The surface this antibody Fv covers is a patchwork of helices, strands and loops on a DUF222 domain-containing protein from Streptosporangiales. It mixes exposed hydrophobic side chains with charged ones, several of them arginines. Every structure here, and the direction of every change in binding, comes from computation and has not been checked by experiment.

Target: MTYAELHALVEAADQNARRVVAQAALLLDLRGRQLSALRNTYPAWDIGHQGDPSGVLWWIAELRQPVTPELVAAGVSRMIRREDAIALAATLAWQTALLHTVRPVL

Starting design: VH: EVQLQQSGPELVKPGASVKISCKTSGYTFKYNGLYWVKQSLGKSLEWIGGNIIEDDVTTYKQFFKGKATLTVDKSSSTAYMELRSLTSEDSAVYYCARVLDLRFGGMDFWGQGTSVTVSS VL: DIVMTQSQKFMSTSVGDRVSVTCKSSQNLFNDVAWYQQKPGQSPKALIYSAFARYSGVPDHFTGSGSGTDFTLTISNVQSADLAEYFCQQDFMYPYTFGGGTKLEIK

In silico complex, binder last:
């Protein structure tokens, strides 16, 4: 390996590291915008993130009110866990429709 | 360490009732749900129902309504299942299981099982 | 109720092989599937939650995959200790339901 070849390898590694950092920043910004959009759209749910020991970052939604036997029977979940924001949004749309169809307990 | 300790084997006559206990330790009882599962000899697992302890909600598979009564004692961190009007079809191993500590979902810790045998 | 179908009730394999246990649901579950291992005379042991996530302490030769209606537990480099019955379970909605089980035999 020549001296010039070593320099090229080091420069390629540095440029790859810069690219990874830039991509991470864009992902964090997207995640923040998705979280805000979900929270604004589905206020009945407490929406956030949770990491697990295997390194998976979960998108979590917890119903802000306690569940009732009627809600459970209708298929309403107290907590929803999905791998990305789009999957969570699809579930929240369906779950919120269930909330609106169940008669309130007086 | 999370542990679910179930009460011992039951040998009973048809028409009797039994009450199985499930004492939990190593975690905060109210933050996880607790489910009960039936396993008849050579058969699959069947979810009976469970307690959503923090919300004071009990849920049952329809078939087990009227057969099983699920209760909890928060002061002793113990769940109970009472099975009544026992028949030979109720002979099985019964498990309690803690719901995943990421709130709800699968069952991450299981009791050792309680064998119930209803004599013919 | 959601039906969970494990079409293979028995599978026979050899140490070092790769085996895949399949599970099909009657409706879309997203990734709300768990997998359990039950060795003879023992209670079930949790392996996988959310279709692909391993519980702490579960060996990495167990891999969960799939979403929607088709789910797979893959056991790579099968070991004699993997002699057990494997169950899938949906936790998408009450009442929770299990597959019929797949018994893995090691030759």
């Amino acid at each position: 390996m020549t001296y010039a070849e070593l320099h090229a390898l080091v420069e390629a590694a540095d440029q790859n590291a810069r690219r990874v950092v830039a991509q991470a920043a864009l992902l964090l910004d997207l995640r923040g915008r998705q979280l805000s959009a979900l929270r604004n759209t589905y206020p009945a749910w407490d929406i956030g993130h949770q990491g697990d020991p295997s390194g998976v970052l979960w998108w979590i939604a917890e119903l802000r009110q306690p569940v009732t036997p009627e809600l459970v029977a209708a298929g309403v979940s107290r907590m929803i866990r999905r791998e990305d924001a789009i999957a969570l949004a699809a579930t929240l749309a369906w779950q919120t429709a269930l909330l609106h169809t169940v008669r309130p307990v007086l | 360490e999370v542990q679910l300790q179930q009460s011992g084997p039951e040998l009973v006559k048809p028409g009797a009732s039994v009450k199985i206990s499930c004492k939990t330790s190593g975690y905060t009882f109210k933050y996880n749900g607790l489910y009960w599962v039936k396993q008849s000899l050579g058969k699959s697992l069947e979810w009976i129902g469970g307690n959503i302890i923090e919300d004071d909600v009990t849920t049952y598979k329809q078939f087990f309504k009227g057969k099983a009564t699920l209760t909890v004692d928060k002061s002793s961190s113990t769940a109970y299942m009472e099975l009544r009007s026992l028949t030979s079809e109720d002979s099985a191993v019964y498990y309690c299981a803690r719901v995943l500590d990421l709130r709800f979902g699968g069952m991450d810790f299981w009791g050792q099982g309680t064998s119930v045998t209803v004599s013919s | 109720d959601i039906v969970m179908t494990q079409s293979q009730k028995f599978m026979s394999t050899s140490v070092g092989d790769r085996v895949s246990v399949t599970c099909k649901s009657s409706q879309n579950l997203f990734n709300d599937v768990a997998w359990y291992q039950q060795k003879p005379g023992q209670s079930p042991k949790a392996l996988i939650y959310s279709a692909f996530a391993r519980y702490s302490g579960v060996p990495d030769h167990f891999t969960g995959s799939g979403s929607g209606t088709d789910f797979t537990l893959t056991i790579s480099n099968v070991q004699s200790a993997d002699l057990a019955e494997y169950f899938c379970q949906q936790d998408f909605m009450y009442p929770y339901t299990f597959g019929g089980g797949t018994k893995l035999e090691i030759k």

Residues are numbered sequentially along each chain, without an antibody numbering scheme. Each design is made from, and compared with, the current lead, which at first is the starting design.

Heavy-chain D55W is set against the current lead, and its predicted binding is inferior. In CDR-H2, the aspartate rests on target P66 and V67 and forms a salt bridge with target R78. Tryptophan has no charge and is much larger, so it may fit this loop poorly, but the variant yields no reliable pose in which to check.

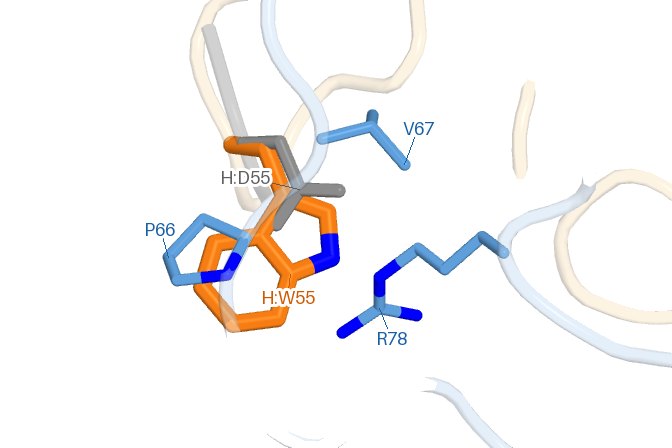
Heavy-chain D55W overlaid on the earlier pose near target P66, V67 and R78, with the old side chain gray, the new one orange and target residues blue. Each close-up shows one of several predicted models, with close polar atoms joined by dashes; some don't hold up in repeat predictions, and the text doesn't count them.

With light-chain S50I, predicted engagement of the target wanes. This CDR-L2 serine lies against target W58 and hydrogen-bonds to target R81. The variant cannot be placed with confidence, but isoleucine lacks a hydroxyl and adds branched bulk, suggesting that the spot suits a small polar residue.

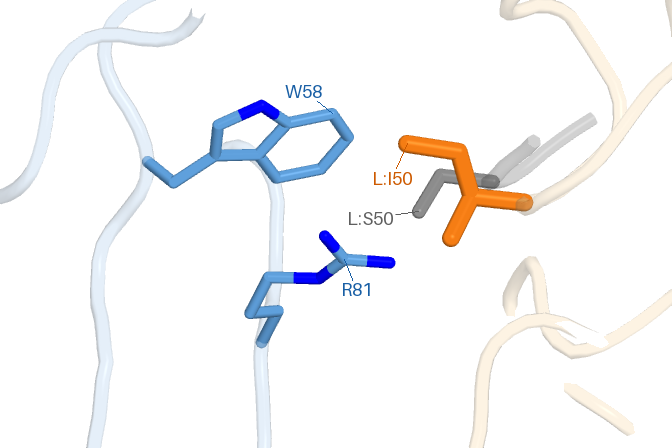
Light-chain S50I beside target W58 and R81.

Light-chain N31Q leaves the antibody a weaker binder in the prediction. The CDR-L1 asparagine only grazes target W58, R81, R82 and E83, and the variant's pose is uncertain. Glutamine offers the same amide one carbon farther out, so length is the likely problem.

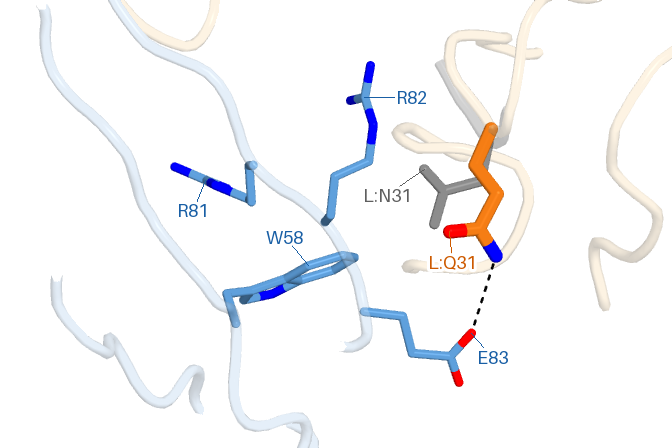
Light-chain N31Q among target W58, R81, R82 and E83.

Under light-chain F92L/Y94R, the interface is expected to weaken. In CDR-L3, F92 packs against target W94 and Y94 against target V72. The pair trades two aromatic rings for a smaller aliphatic group and a charge, plausibly a poor match for those hydrophobic partners. No dependable pose emerges, and neither mutation can be blamed alone.

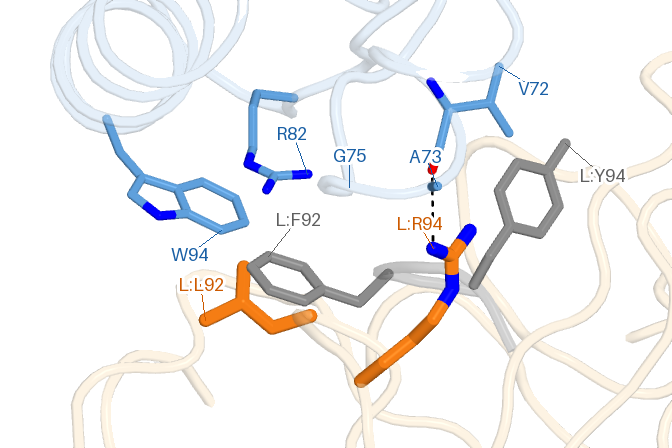
Light-chain F92L/Y94R with target V72, A73, G75, R82 and W94.

Versus the current lead, light-chain F52K is predicted to be the stronger binder. The CDR-L2 phenylalanine lies on target V56, W58 and E83. Lysine keeps the packing on W58 and E83 and adds a salt bridge to E83, probably the source of the gain: its hydrocarbon stem can cover a ring while its tip meets an acid.

Elsewhere, light-chain N31 gains a hydrogen bond to the backbone of target R81, and heavy-chain R103 settles on target R78. Heavy-chain F104 loses its backbone hydrogen bond to R81, and light-chain M93 leaves target W94. This design becomes the current lead.

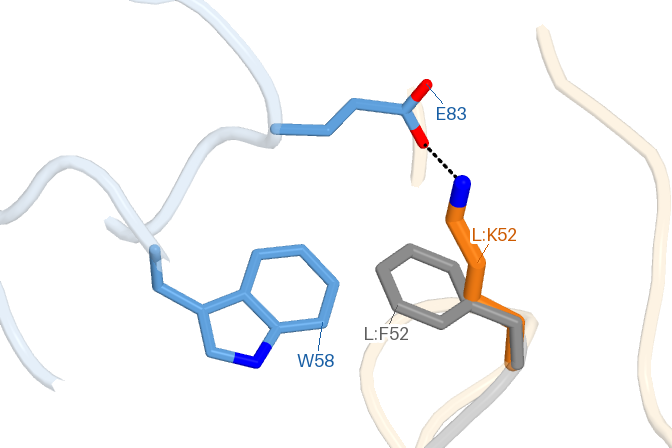
Light-chain F52K beside target W58 and E83, with the old binder overlaid on the new pose.

Heavy-chain L34M renders the antibody neither more nor less potent at binding, as modelled. Neither side chain at this CDR-H1 position makes a lasting target contact, which fits a neutral exchange of similar hydrophobic residues. The lead keeps leucine.

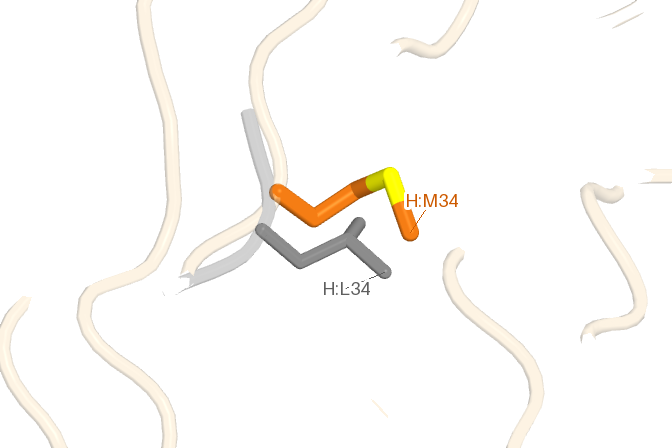
Heavy-chain L34M, with no target residue near enough to draw.

Heavy-chain G33A is set against the current lead, and its computed binding is about the same. This CDR-H1 position also has no steady contact, before or after. Light-chain M93 regains target W94 while heavy-chain R103 leaves target R78. The added methyl seems tolerated, but is not carried forward.

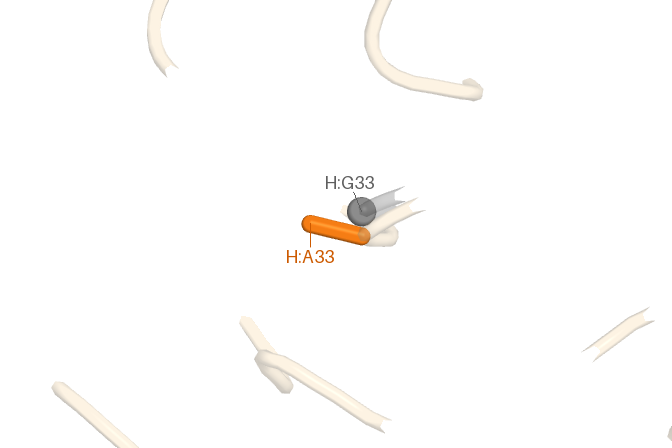
Heavy-chain G33A, with no target residue close enough to show.

Engagement of the target by heavy-chain L100F/D101L is predicted to fall. In CDR-H3, L100 only brushes target R81, and phenylalanine makes no steady contact. D101 packs on target M79 and forms a salt bridge with R81, whereas leucine merely skims M79. Contacts come and go elsewhere, including the loss of heavy-chain D55's hydrogen bond to the backbone of target V67. The missing salt bridge is a plausible cause, though the two mutations are not separated.

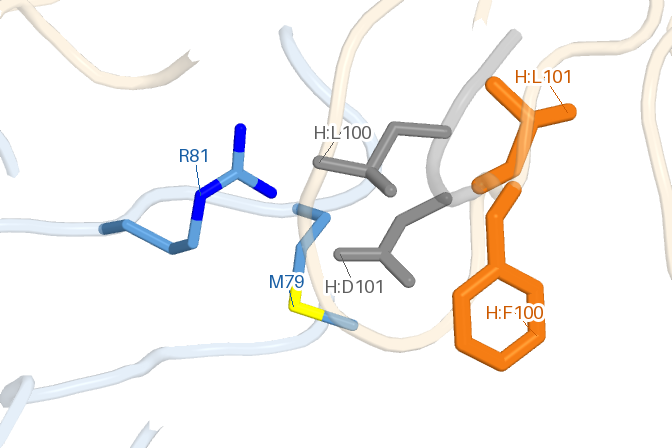
Heavy-chain L100F/D101L near target M79 and R81.

Heavy-chain D55I leaves the antibody an about equally good binder by prediction. Isoleucine keeps the packing on target V67 but gives up P66, the hydrogen bond to the V67 backbone and the R78 salt bridge. Heavy-chain I52 gains packing on target V72, while heavy-chain V57 and R103 lose contacts. Hydrophobic contact may offset the polar losses, though the contacts do not fully explain the tie. The lead keeps aspartate.

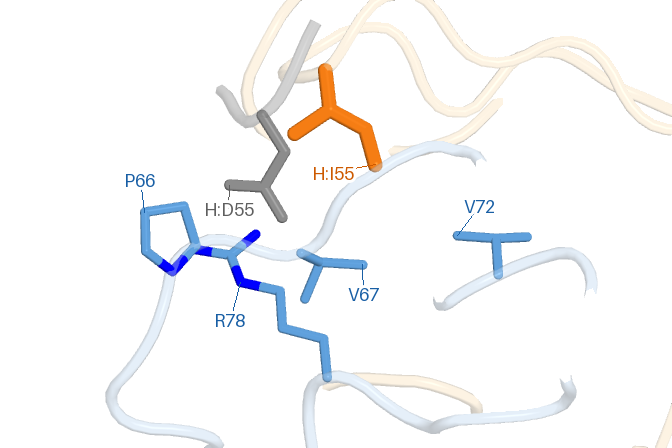
Heavy-chain D55I with target P66, V67, V72 and R78.

With heavy-chain V57A and light-chain Y49I together, the modelled interface becomes weaker. The CDR-H2 valine packs across target V67, T68, P69 and V72, which alanine hardly reaches. The framework tyrosine grazes target D52, P53 and R81, and isoleucine grazes only R81. Lost valine packing looks the likelier cost, but that is an inference from a double mutant.

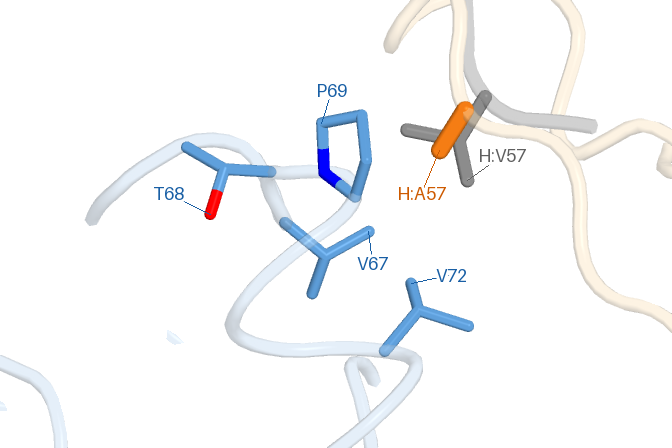
Heavy-chain V57A facing target V67, T68, P69 and V72.

Versus the current lead, heavy-chain I52L/D108A is predicted to be a far stronger binder. At CDR-H2 position 52, both side chains only lightly touch target V67 and V72, and CDR-H3 position 108 has no steady contact either way. Heavy-chain R103 exchanges its packing on target R78 for a backbone hydrogen bond to target R81. These small shifts do not account for so large a gain, which may come from how the loops are held. Both mutations join light-chain F52K in the current lead, with the credit undivided.

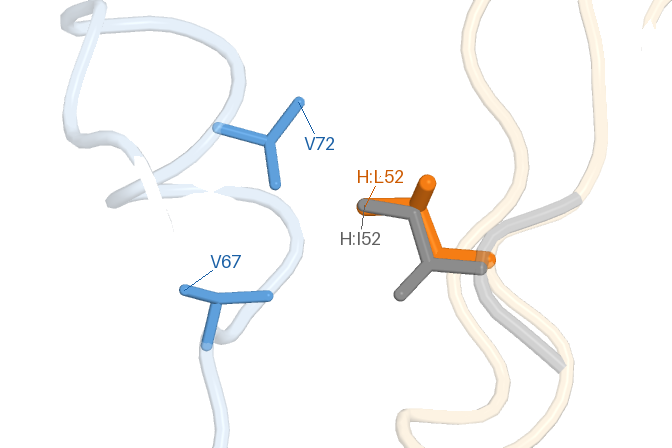
Heavy-chain I52L beside target V67 and V72.

Heavy-chain D55N/G105T renders the antibody far less potent at binding in the prediction. Asparagine resembles aspartate in shape but lacks its charge, and the salt bridge, hydrogen bond and packing dwindle to faint contact with target V67 and R78. Heavy-chain E54 forms a salt bridge with R78, apparently without making up the loss. In CDR-H3, threonine just brushes target R81, as glycine does, but it could restrict the loop, so either mutation may contribute.

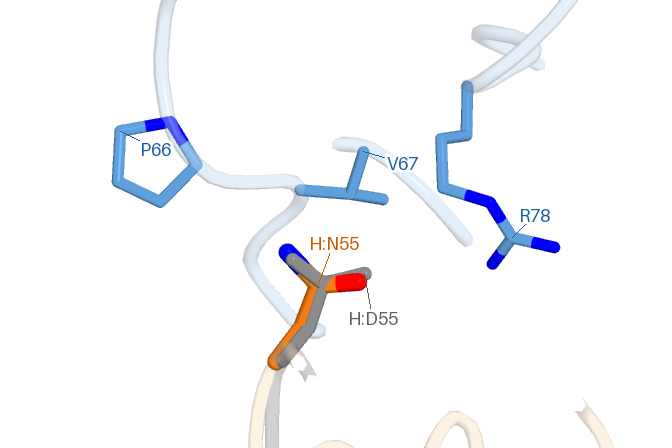
Heavy-chain D55N near target P66, V67 and R78, with the old binder overlaid on the new pose.

Light-chain D32L is set against the current lead, and its predicted binding is far inferior. The CDR-L1 aspartate forms a salt bridge with target R82. No trustworthy pose is found for the variant, but leucine would leave that arginine without its partner, a likely reason for the drop.

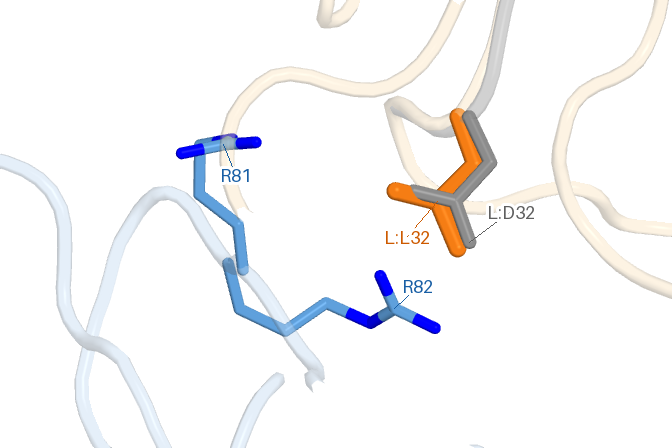
Light-chain D32L overlaid on the earlier pose beside target R81 and R82.

With heavy-chain D55Q, computed engagement of the target wanes sharply. Glutamine retains only the packing on target V67, and heavy-chain V57 loses target T68. Isoleucine sheds the same polar contacts without penalty in an earlier lead, so the salt bridge may not be the whole story. Perhaps glutamine supplies neither aspartate's charge nor isoleucine's compact hydrophobic surface, or perhaps this lead depends more on the aspartate.

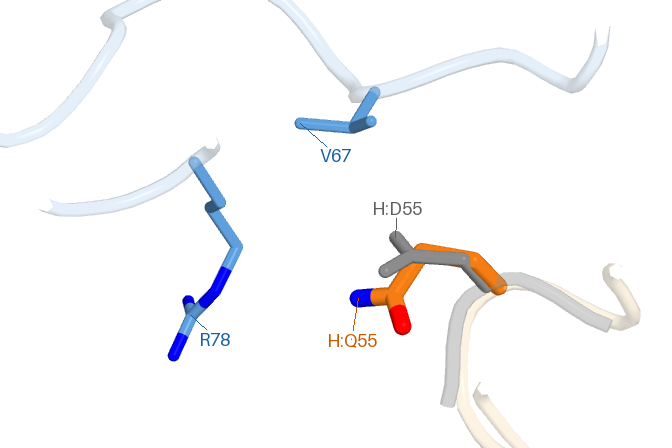
Heavy-chain D55Q near target V67 and R78, with the old binder overlaid on the new pose.

Heavy-chain L102W with light-chain F92S leaves the antibody a weaker predicted binder. The CDR-H3 leucine packs on target R78 and M79. Tryptophan keeps M79, trades R78 for target I60 and makes a backbone hydrogen bond to target R81. Serine, meanwhile, abandons target W94 and only skims target S77. Losing the aromatic contact may outweigh the new ones, although neither mutation is tested alone.

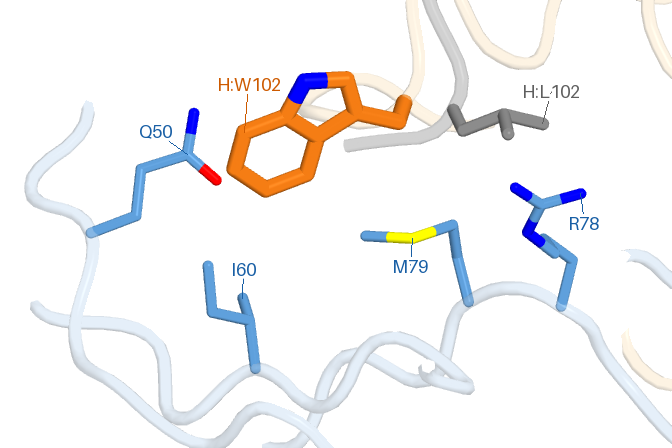
Heavy-chain L102W among target Q50, I60, R78 and M79.

Under heavy-chain Y31R/D55I, the interface is expected to become much weaker. The CDR-H1 tyrosine has no steady contact, but arginine brings a positive charge close to target R78, just as isoleucine removes the acid paired with it and keeps only target V67. Heavy-chain E54 picks up a salt bridge to R78. The earlier tie for D55I casts suspicion on repulsion by the new arginine, but the lead has since changed, so that is not proof.

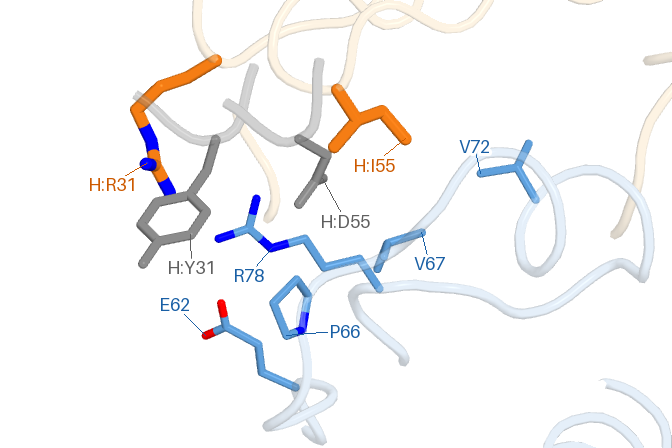
Heavy-chain Y31R/D55I with target E62, P66, V67, V72 and R78.

Versus the current lead, light-chain Y94F is predicted to be about as good a binder. Both rings pack on target V72, suggesting that the hydroxyl adds little. The lead keeps tyrosine.

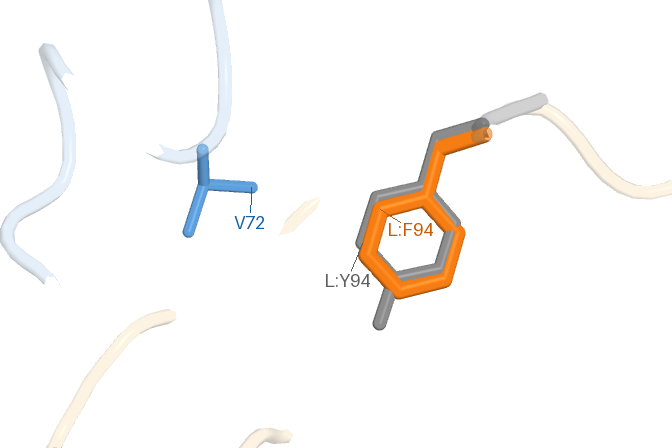
Light-chain Y94F beside target V72.

The best design overall carries light-chain F52K and heavy-chain I52L/D108A. It is predicted to bind far better than the starting design, with moderate confidence in its modelled interface.

Final design: VH: EVQLQQSGPELVKPGASVKISCKTSGYTFKYNGLYWVKQSLGKSLEWIGGNLIEDDVTTYKQFFKGKATLTVDKSSSTAYMELRSLTSEDSAVYYCARVLDLRFGGMAFWGQGTSVTVSS VL: DIVMTQSQKFMSTSVGDRVSVTCKSSQNLFNDVAWYQQKPGQSPKALIYSAKARYSGVPDHFTGSGSGTDFTLTISNVQSADLAEYFCQQDFMYPYTFGGGTKLEIK

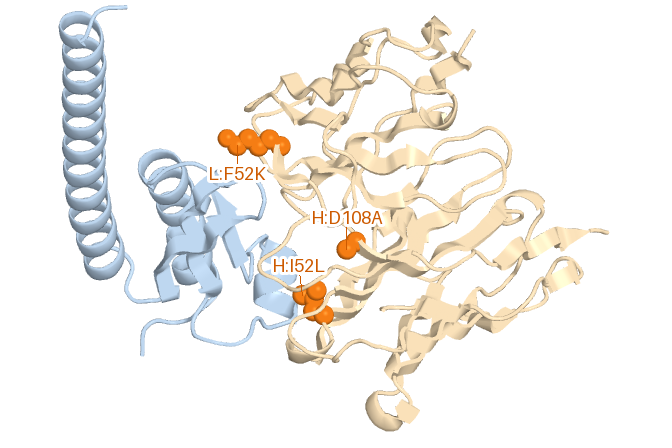
The final complex, with the target pale blue, the binder pale orange and side chains that differ from the start as orange spheres.

For this target, the predictions favor complementary charges set among hydrophobic contacts. Light-chain D32 answers target R82, heavy-chain D55 answers target R78, and light-chain K52 pairs with target E83 while lying on V56 and W58. Around target R81, they favor short polar side chains at light-chain N31 and S50 and keeping heavy-chain D101, with heavy-chain R103 and F104 supplying backbone hydrogen bonds.

The hydrophobic contacts come from heavy-chain V57 on the target patch from V67 to V72, heavy-chain L102 on M79, light-chain F30 on A87 and A90, and light-chain F92 and M93 on W94. Either tyrosine or phenylalanine serves at light-chain 94. Heavy-chain L52 and A108 are best kept together, since their predicted benefit is known only as a pair.

The predictions disfavor removing the acid at light-chain 32, enlarging light-chain 31 or 50, and placing tryptophan or a neutral amide at heavy-chain 55, where isoleucine is tolerated in only one setting. More tentatively, because the evidence comes from paired mutations, they argue against shrinking heavy-chain V57 or light-chain F92, or bringing a positive charge near target R78.